Researcher: An aspartate on a helix of the Burkholderiales toxin ParE1/3/4 draws hydrogen bonds from a nanobody's CDR2 loop.

The target is: MAKKPILQRAKALEDIDESLGYYLQNASPRIAHAFIDALEKAYAHIGKHPLSGSLRYAYELNMPDLRTWPLKRFPHLIFYIETAEHIEIWRVLHQQRDIPSWMHSTT

The starting nanobody is: QVQLQESGGGLVEAGGSLRLSCLGSGLISSFLLMGWFRQAPGKEREFVASITNKGSYTNYADSVKGRFTISRDNAKNTVYLQMSSLKPEDTAVYYCAGASPLSPPVWGQGTQVTVSS

Predicted structure:
């Protein structure tokens, strides 16, 4: 299957900077690289299966095409939107620190 | 595909300073983490310093903390390593590297730094 190009929006790059900074300061360069590897695997999955992401937050945020996909081994969610031309990575958020608990409601 | 090229190496006396540059052939803003590594003859390549995409976070090997400063200018496609208070044990080939979730890691060809005692 053909894969659409993946674009990382500026706010997603800021989110990633904060996460990498945390691991560089509080763990090791090895853990920071593992986080990038987790992103690579997640982006590869999203590229192949863009519709597999959860719509859990789409209604709450009034963004009907917004999907999420979790990172393996890290507590982060990737927020993305598929457009006609690209898959846009909008956010990469730590579920406990960056997403308010009221947004985890599934009702 | 971005390629990386280091420059600024050379011979310097102990206590001296050098600034290394790493120029990308394309946009280095695609790299989430960039860094410097070094390899002395007969030794394994070792981490020196790293910097995140926006430059907000840096990390250093203990052996260079307080003496080396990494910085990044995405607009100029360049990463820098400012080295001061150089010691003979800093003698090595210095490599620039970049990591991305969209491509394999990229390494430069290296630049020789020689610190005379």
């Amino acid at each position: 299957m053909a894969k659409k190009p993946i674009l990382q929006r500026a706010k997603a790059l800021e989110d990633i900077d904060e996460s990498l900074g945390y691991y560089l300061q509080n763990a090791s360069p090895r853990i920071a690289h593992a986080f990038i590897d987790a992103l690579e695997k997640a982006y590869a999955h999203i590229g192949k299966h863009p519709l597999s992401g959860s719509l859990r937050y789409a209604y709450e945020l009034n963004m009907p095409d917004l999907r999420t996909w979790p990172l393996k081994r890290f507590p982060h969610l990737i927020f993305y939107i598929e457009t006609a031309e690209h898959i846009e990575i909008w956010r990469v958020l730590h579920q406990q620190r960056d997403i308010p608990s009221w947004m985890h409601s599934t009702t | 595909q971005v390629q990386l090229q280091e420059s600024g190496g050379g011979l310097v006396e102990a206590g001296g300073s050098l600034r290394l540059s790493c120029l990308g052939s394309g946009l280095i803003s695609s790299f989430l983490l960039m860094g410097w590594f070094r390899q002395a003859p007969g030794k394994e390549r070792e981490f020196v310093a790293s910097i995140t995409n926006k430059g907000s976070y840096t990390n250093y090997a203990d052996s260079v903390k307080g003496r080396f400063t990494i910085s990044r200018d995405n607009a100029k496609n360049t990463v820098y390593l400012q080295m001061s208070s150089l010691k003979p044990e800093d003698t090595a080939v210095y490599y620039c590297a970049g990591a991305s979730p969209l491509s394999p890691p990229v390494w430069g060809q290296g630049t020789q730094v020689t610190v005379s005692s």

How do they fit together?

Modeller: All structures and outcomes here are computed, not measured. Numbering is sequential along each chain, not by an antibody scheme. That aspartate is the target's Asp17. The binder's CDR1 lies against Ile16, His33 and Ile36, and its CDR3 reaches Ile6, Leu39, Glu40 and Tyr43. Each variant makes substitutions in the best binder so far, the template, and is compared with it.

Researcher: Take S50W/L102V. Binder Ser50 grazes target Leu24, while Leu102 rests on Ile6 and Tyr43.

Modeller: The variant ranks lower. Trp50 finds no stable partner; Val102 keeps both of leucine's, though the shorter side chain may fit less snugly.

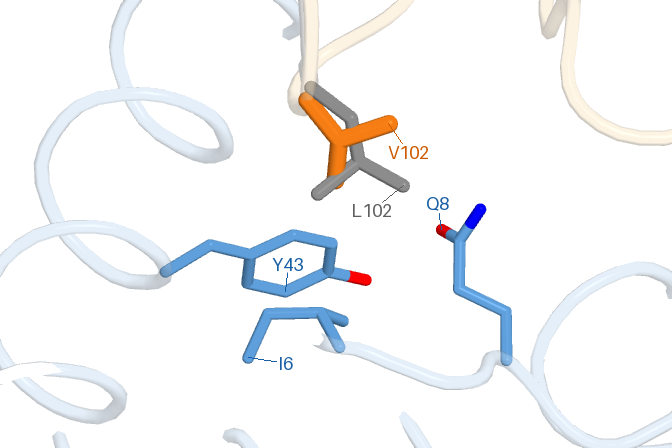
L102V beside target Ile6, Gln8 and Tyr43, with the old side chain gray, the new orange and the target blue. Here and below, any dashes link polar atoms that lie close in one sampled model; the description keeps to bonds found in a majority of the models.

Researcher: What about L32Y/L102I? CDR1's Leu32 touches target Ile16 and Ile36.

Modeller: Computed binding goes down. Tyr32 hydrogen-bonds to target Gln8 but leaves Ile36, while Ile102 keeps the same partners. Both variants at 102 branch closer to the backbone, which may fit poorly, but neither isolates that change.

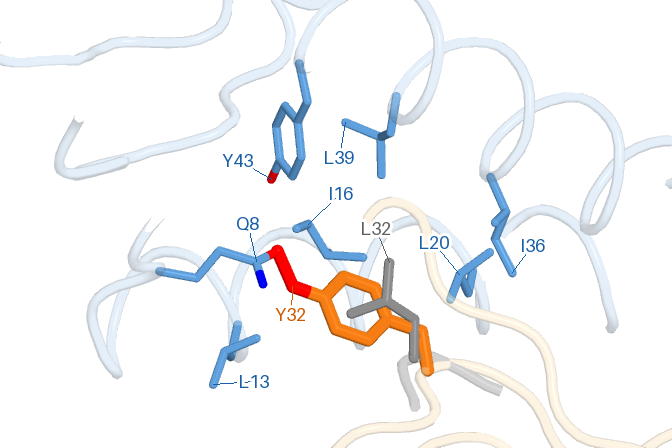
L32Y near target Gln8, Leu13, Ile16 and Ile36.

Researcher: And K54I? Binder Lys54 lies against target Asp17 and bonds to it through the backbone.

Modeller: It ranks about level. Ile54 keeps that bond and adds target Leu13 and Glu14, so lysine's charge seems dispensable.

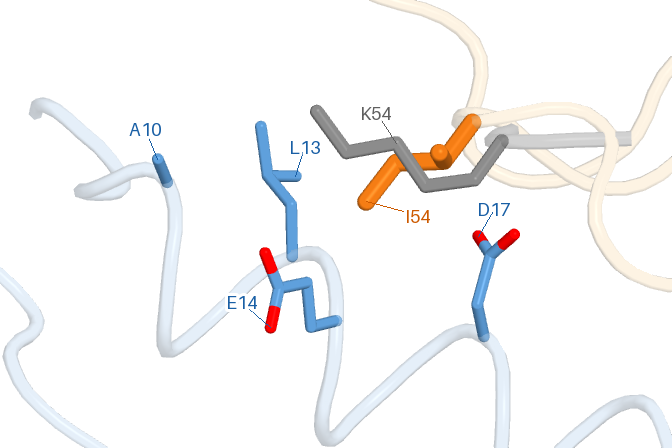
K54I beside target Leu13, Glu14 and Asp17.

Researcher: L32F/S50W replaces the leucine on target Ile16 and Ile36 and the serine near Leu24.

Modeller: Computed binding hardly moves. Phe32 spreads onto target Gln8, Leu13 and Leu20, and Trp50 now reaches Leu24, Pro29 and His33. The broader contact brings no evident gain.

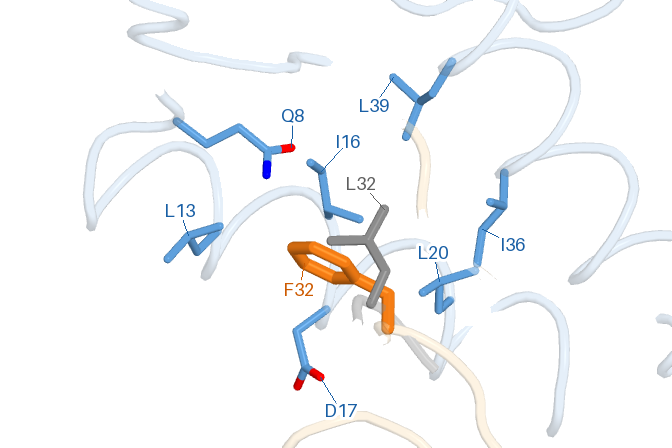
L32F among target Leu13, Ile16, Leu20 and Ile36.

Researcher: What does S100N do? CDR3's Ser100 only brushes target Ile36.

Modeller: The model finds it less likely to bind. Asn100 makes no lasting contact; a larger polar group may sit badly beside that hydrophobic residue.

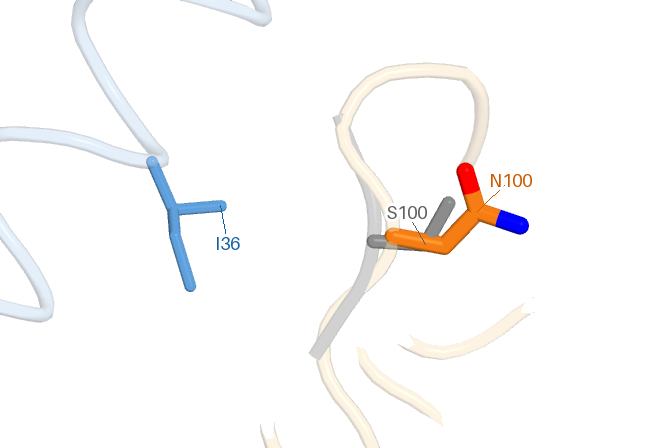
S100N near target Ile36.

Researcher: K54Y/S100G changes the lysine on target Asp17 and the serine by Ile36.

Modeller: This ranks lower, although Tyr54 keeps the Asp17 bond and adds one to target Ala10's backbone. Binder Asn59 loses Leu24, and glycine may loosen CDR3, but the cause is unresolved.

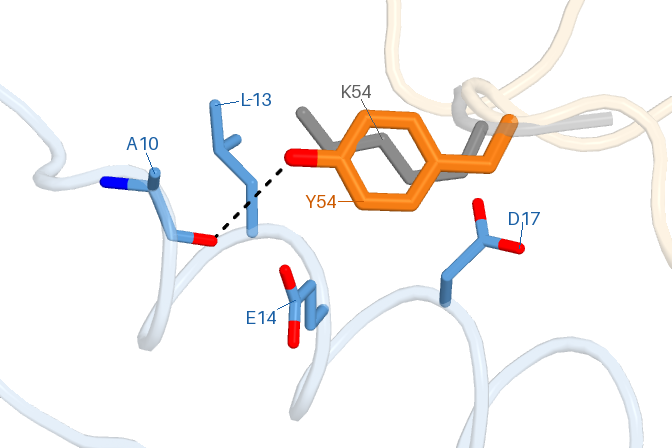
K54Y beside target Ala10, Leu13, Glu14 and Asp17.

Researcher: Consider Y57S/P101G. Binder Tyr57 covers target Asp17, Glu18 and Gly21; Pro101 meets Leu39, Glu40 and Tyr43.

Modeller: Computed binding falls sharply. Both replacements merely skim the target. Losing the rings removes packing surface, and trading proline for glycine probably makes the loop floppier.

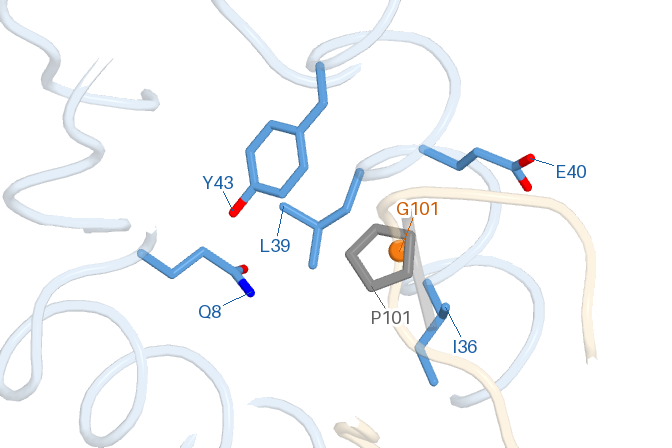
P101G facing target Leu39, Glu40 and Tyr43.

Researcher: How does T52R fare? Binder Thr52 hydrogen-bonds to target Asp17.

Modeller: Its rank is essentially unchanged. Arg52 forms a salt bridge with Asp17, but binder Asn53 and Lys54 lose their backbone bonds to it, perhaps cancelling the benefit.

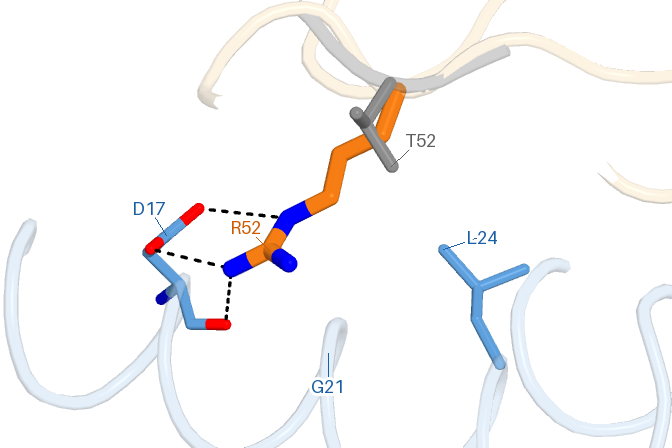
T52R near target Asp17, Gly21 and Leu24, with the old binder laid onto the new pose.

Researcher: And N53I? Binder Asn53 bonds to target Asp17 through its backbone.

Modeller: It ranks higher and becomes the template. Ile53 lies against Asp17, while binder Asn59 gains a bond to target Leu24's backbone and contact with Pro29. Isoleucine may seat CDR2 better, though those Asn59 contacts also appeared with L32Y/L102I.

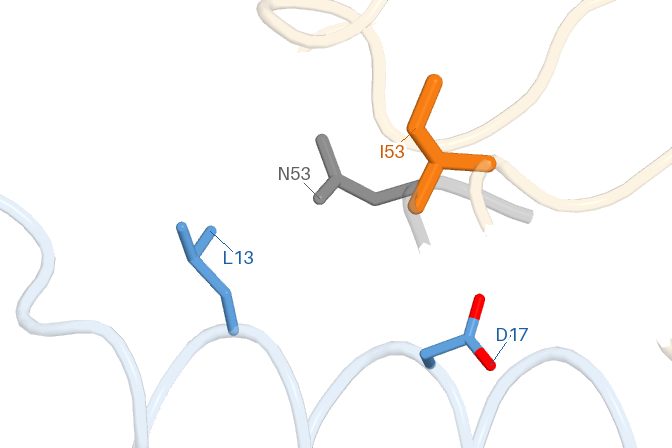
N53I beside target Leu13 and Asp17.

Researcher: Take L33F/Y57F. Binder Leu33 touches target His33 and Ile36; Tyr57 now rests on Gly21 and Gln25.

Modeller: By the model, it is far less likely to bind. Phe57 keeps its partners, while Phe33 trades target His33 for Leu24 and Ala32. Crowding at 33 is plausible, but the missing hydroxyl could also matter.

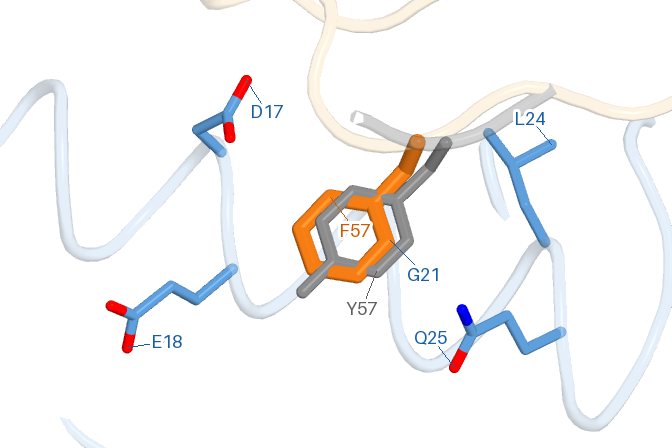
Y57F near target Glu18, Gly21 and Gln25.

Researcher: What of L32Q/A99F? Binder Leu32 sits on target Ile16 and Ile36, and Ala99 scarcely reaches His33 and Ile36.

Modeller: Computed binding goes up, and both substitutions enter the template. Gln32 retains only Ile16, while Phe99 settles against His33 and Ile36. The ring may fill space alanine left empty, though the credit cannot be divided.

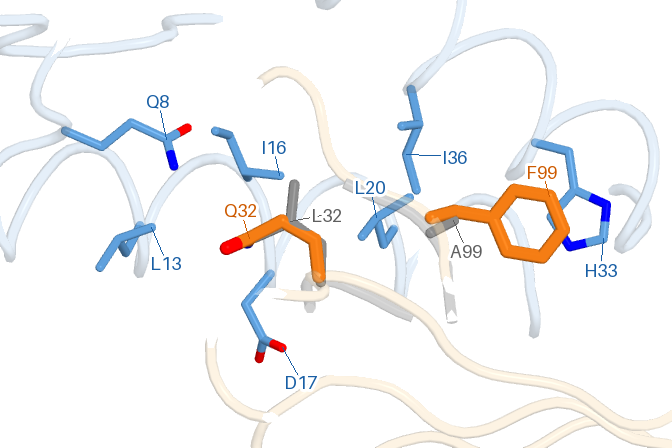
L32Q/A99F near target Ile16, His33 and Ile36.

Researcher: Then Q32S/G55R? Binder Gln32 touches target Ile16, and Gly55 has no regular partner.

Modeller: This ranks higher and is carried forward. Ser32 hardly meets the target, but Arg55 forms a salt bridge with Glu18 and a backbone bond to Asp17. Binder Thr52 and Ile53 regain bonds to Asp17. Positive charge plausibly suits this acidic patch, though the smaller residue at 32 may contribute.

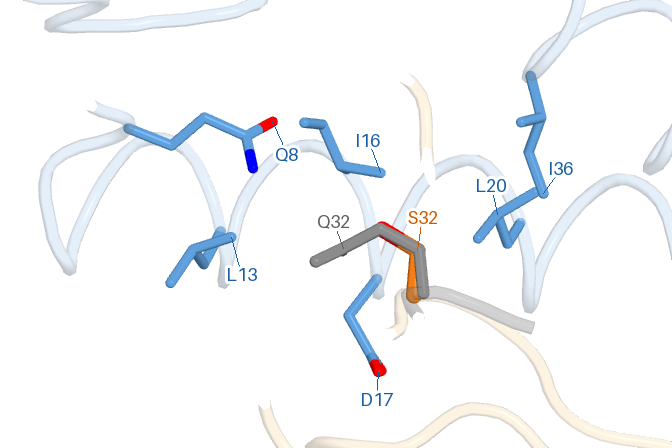
Q32S near target Ile16, Asp17 and Leu20.

Researcher: Consider Y57F/F99P. Binder Tyr57 now hydrogen-bonds to target Glu18 and covers Gly21 and Gln25; Phe99 touches His33.

Modeller: The variant ranks far lower. Phe57 keeps only Gly21, while Pro99 contacts His33 and Ile36. The lost hydroxyl may cost something, or proline may distort CDR3.

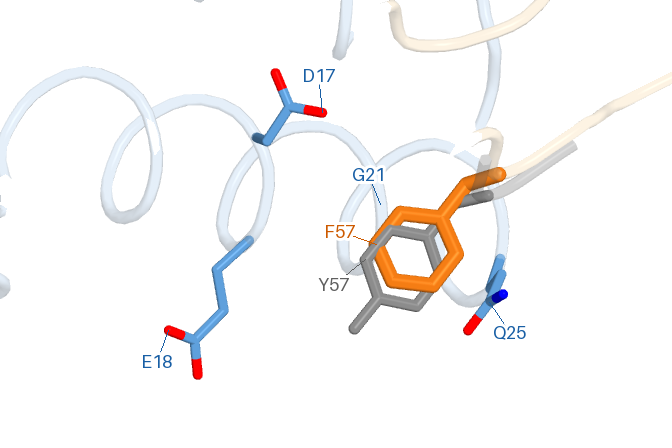
Y57F beside target Glu18, Gly21 and Gln25.

Researcher: What happens with P101K? Binder Pro101 rests on target Leu39 and Tyr43.

Modeller: Computed binding drops steeply, and the model cannot place the variant reliably. A long, charged side chain probably suits this hydrophobic spot poorly, and the loop loses proline's rigidity.

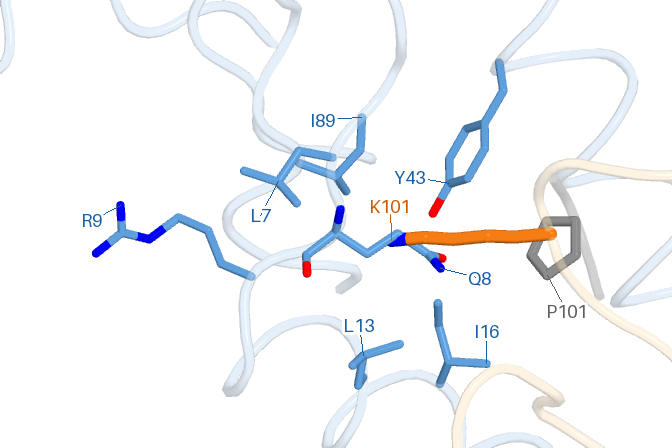
P101K near target Gln8, Ile16 and Tyr43, with the variant laid onto the earlier design's pose.

Researcher: And Y57S/S103L? Binder Tyr57 holds target Glu18, Gly21 and Gln25, while Ser103 grazes Glu40.

Modeller: It is about as likely to bind, by the model. Ser57 touches only Gly21, and Leu103 finds no steady partner. Tyrosine's bond to Glu18 thus looks dispensable, hinting that the partner substitutions drove the earlier large losses involving position 57.

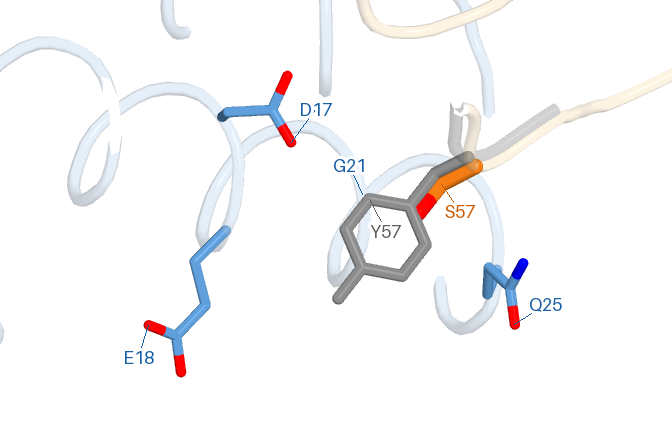
Y57S near target Glu18, Gly21 and Gln25.

Researcher: F99Y/S103M alters the ring on target His33 and the serine near Glu40.

Modeller: The ranking stays much the same. Tyr99 touches His33 and Ile36, and Met103 only skims Glu40. Either aromatic ring seems acceptable at 99.

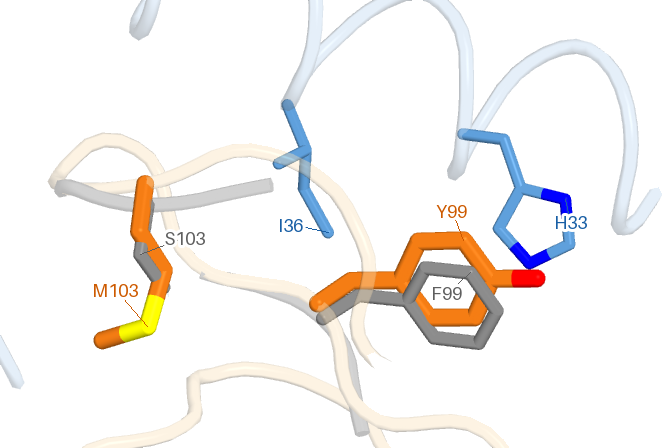
F99Y/S103M near target His33 and Ile36.

Researcher: What about K54F/S100V? Binder Lys54 contacts target Leu13 and Asp17, and Ser100 brushes Ile36.

Modeller: It ranks much lower, and the pose shifts. Phe54 lands on target Thr83, Glu88 and Trp90, and Val100 on Lys11 and Trp90. Either substitution might disturb the original fit; the contacts don't reveal which.

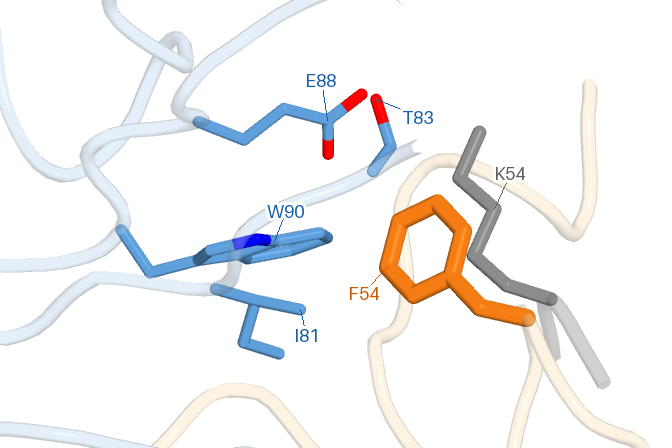
K54F near target Thr83, Glu88 and Trp90, with the old binder laid onto the new pose.

Researcher: Which design is best overall?

Modeller: The template carrying L32S/N53I/G55R/A99F, which ranks far above the start and has a confidently predicted interface.

Its sequence is: QVQLQESGGGLVEAGGSLRLSCLGSGLISSFSLMGWFRQAPGKEREFVASITIKRSYTNYADSVKGRFTISRDNAKNTVYLQMSSLKPEDTAVYYCAGFSPLSPPVWGQGTQVTVSS

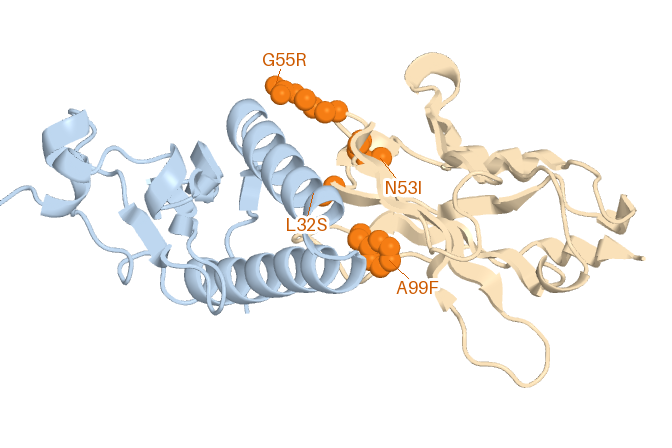
The final complex, target pale blue and binder pale orange, with side chains that differ from the start as orange spheres.

Researcher: So what does this target want?

Modeller: The predictions favor a CDR2 that surrounds target Asp17 with hydrogen bonds, from Thr52's side chain and the backbone at 53 to 55, with isoleucine at 53 and arginine at 55 reaching Glu18. Binder Asn59 and Phe47 cover target Leu24 and Pro29 between them.

On the more hydrophobic side, they favor binder Leu33 and an aromatic residue at 99 by target His33, Pro101 on Leu39 and Tyr43, and Leu102 by Ile6. Position 32 can be small, and 57 and 103 show some tolerance.

They argue against lysine at 101 and asparagine at 100. Glycine at 101, proline at 99, phenylalanine at 33 or 57, aromatics at 54, glycine or valine at 100, and valine or isoleucine at 102 are suspect, but appear only in paired substitutions. Extra contacts alone do not reliably raise predicted binding.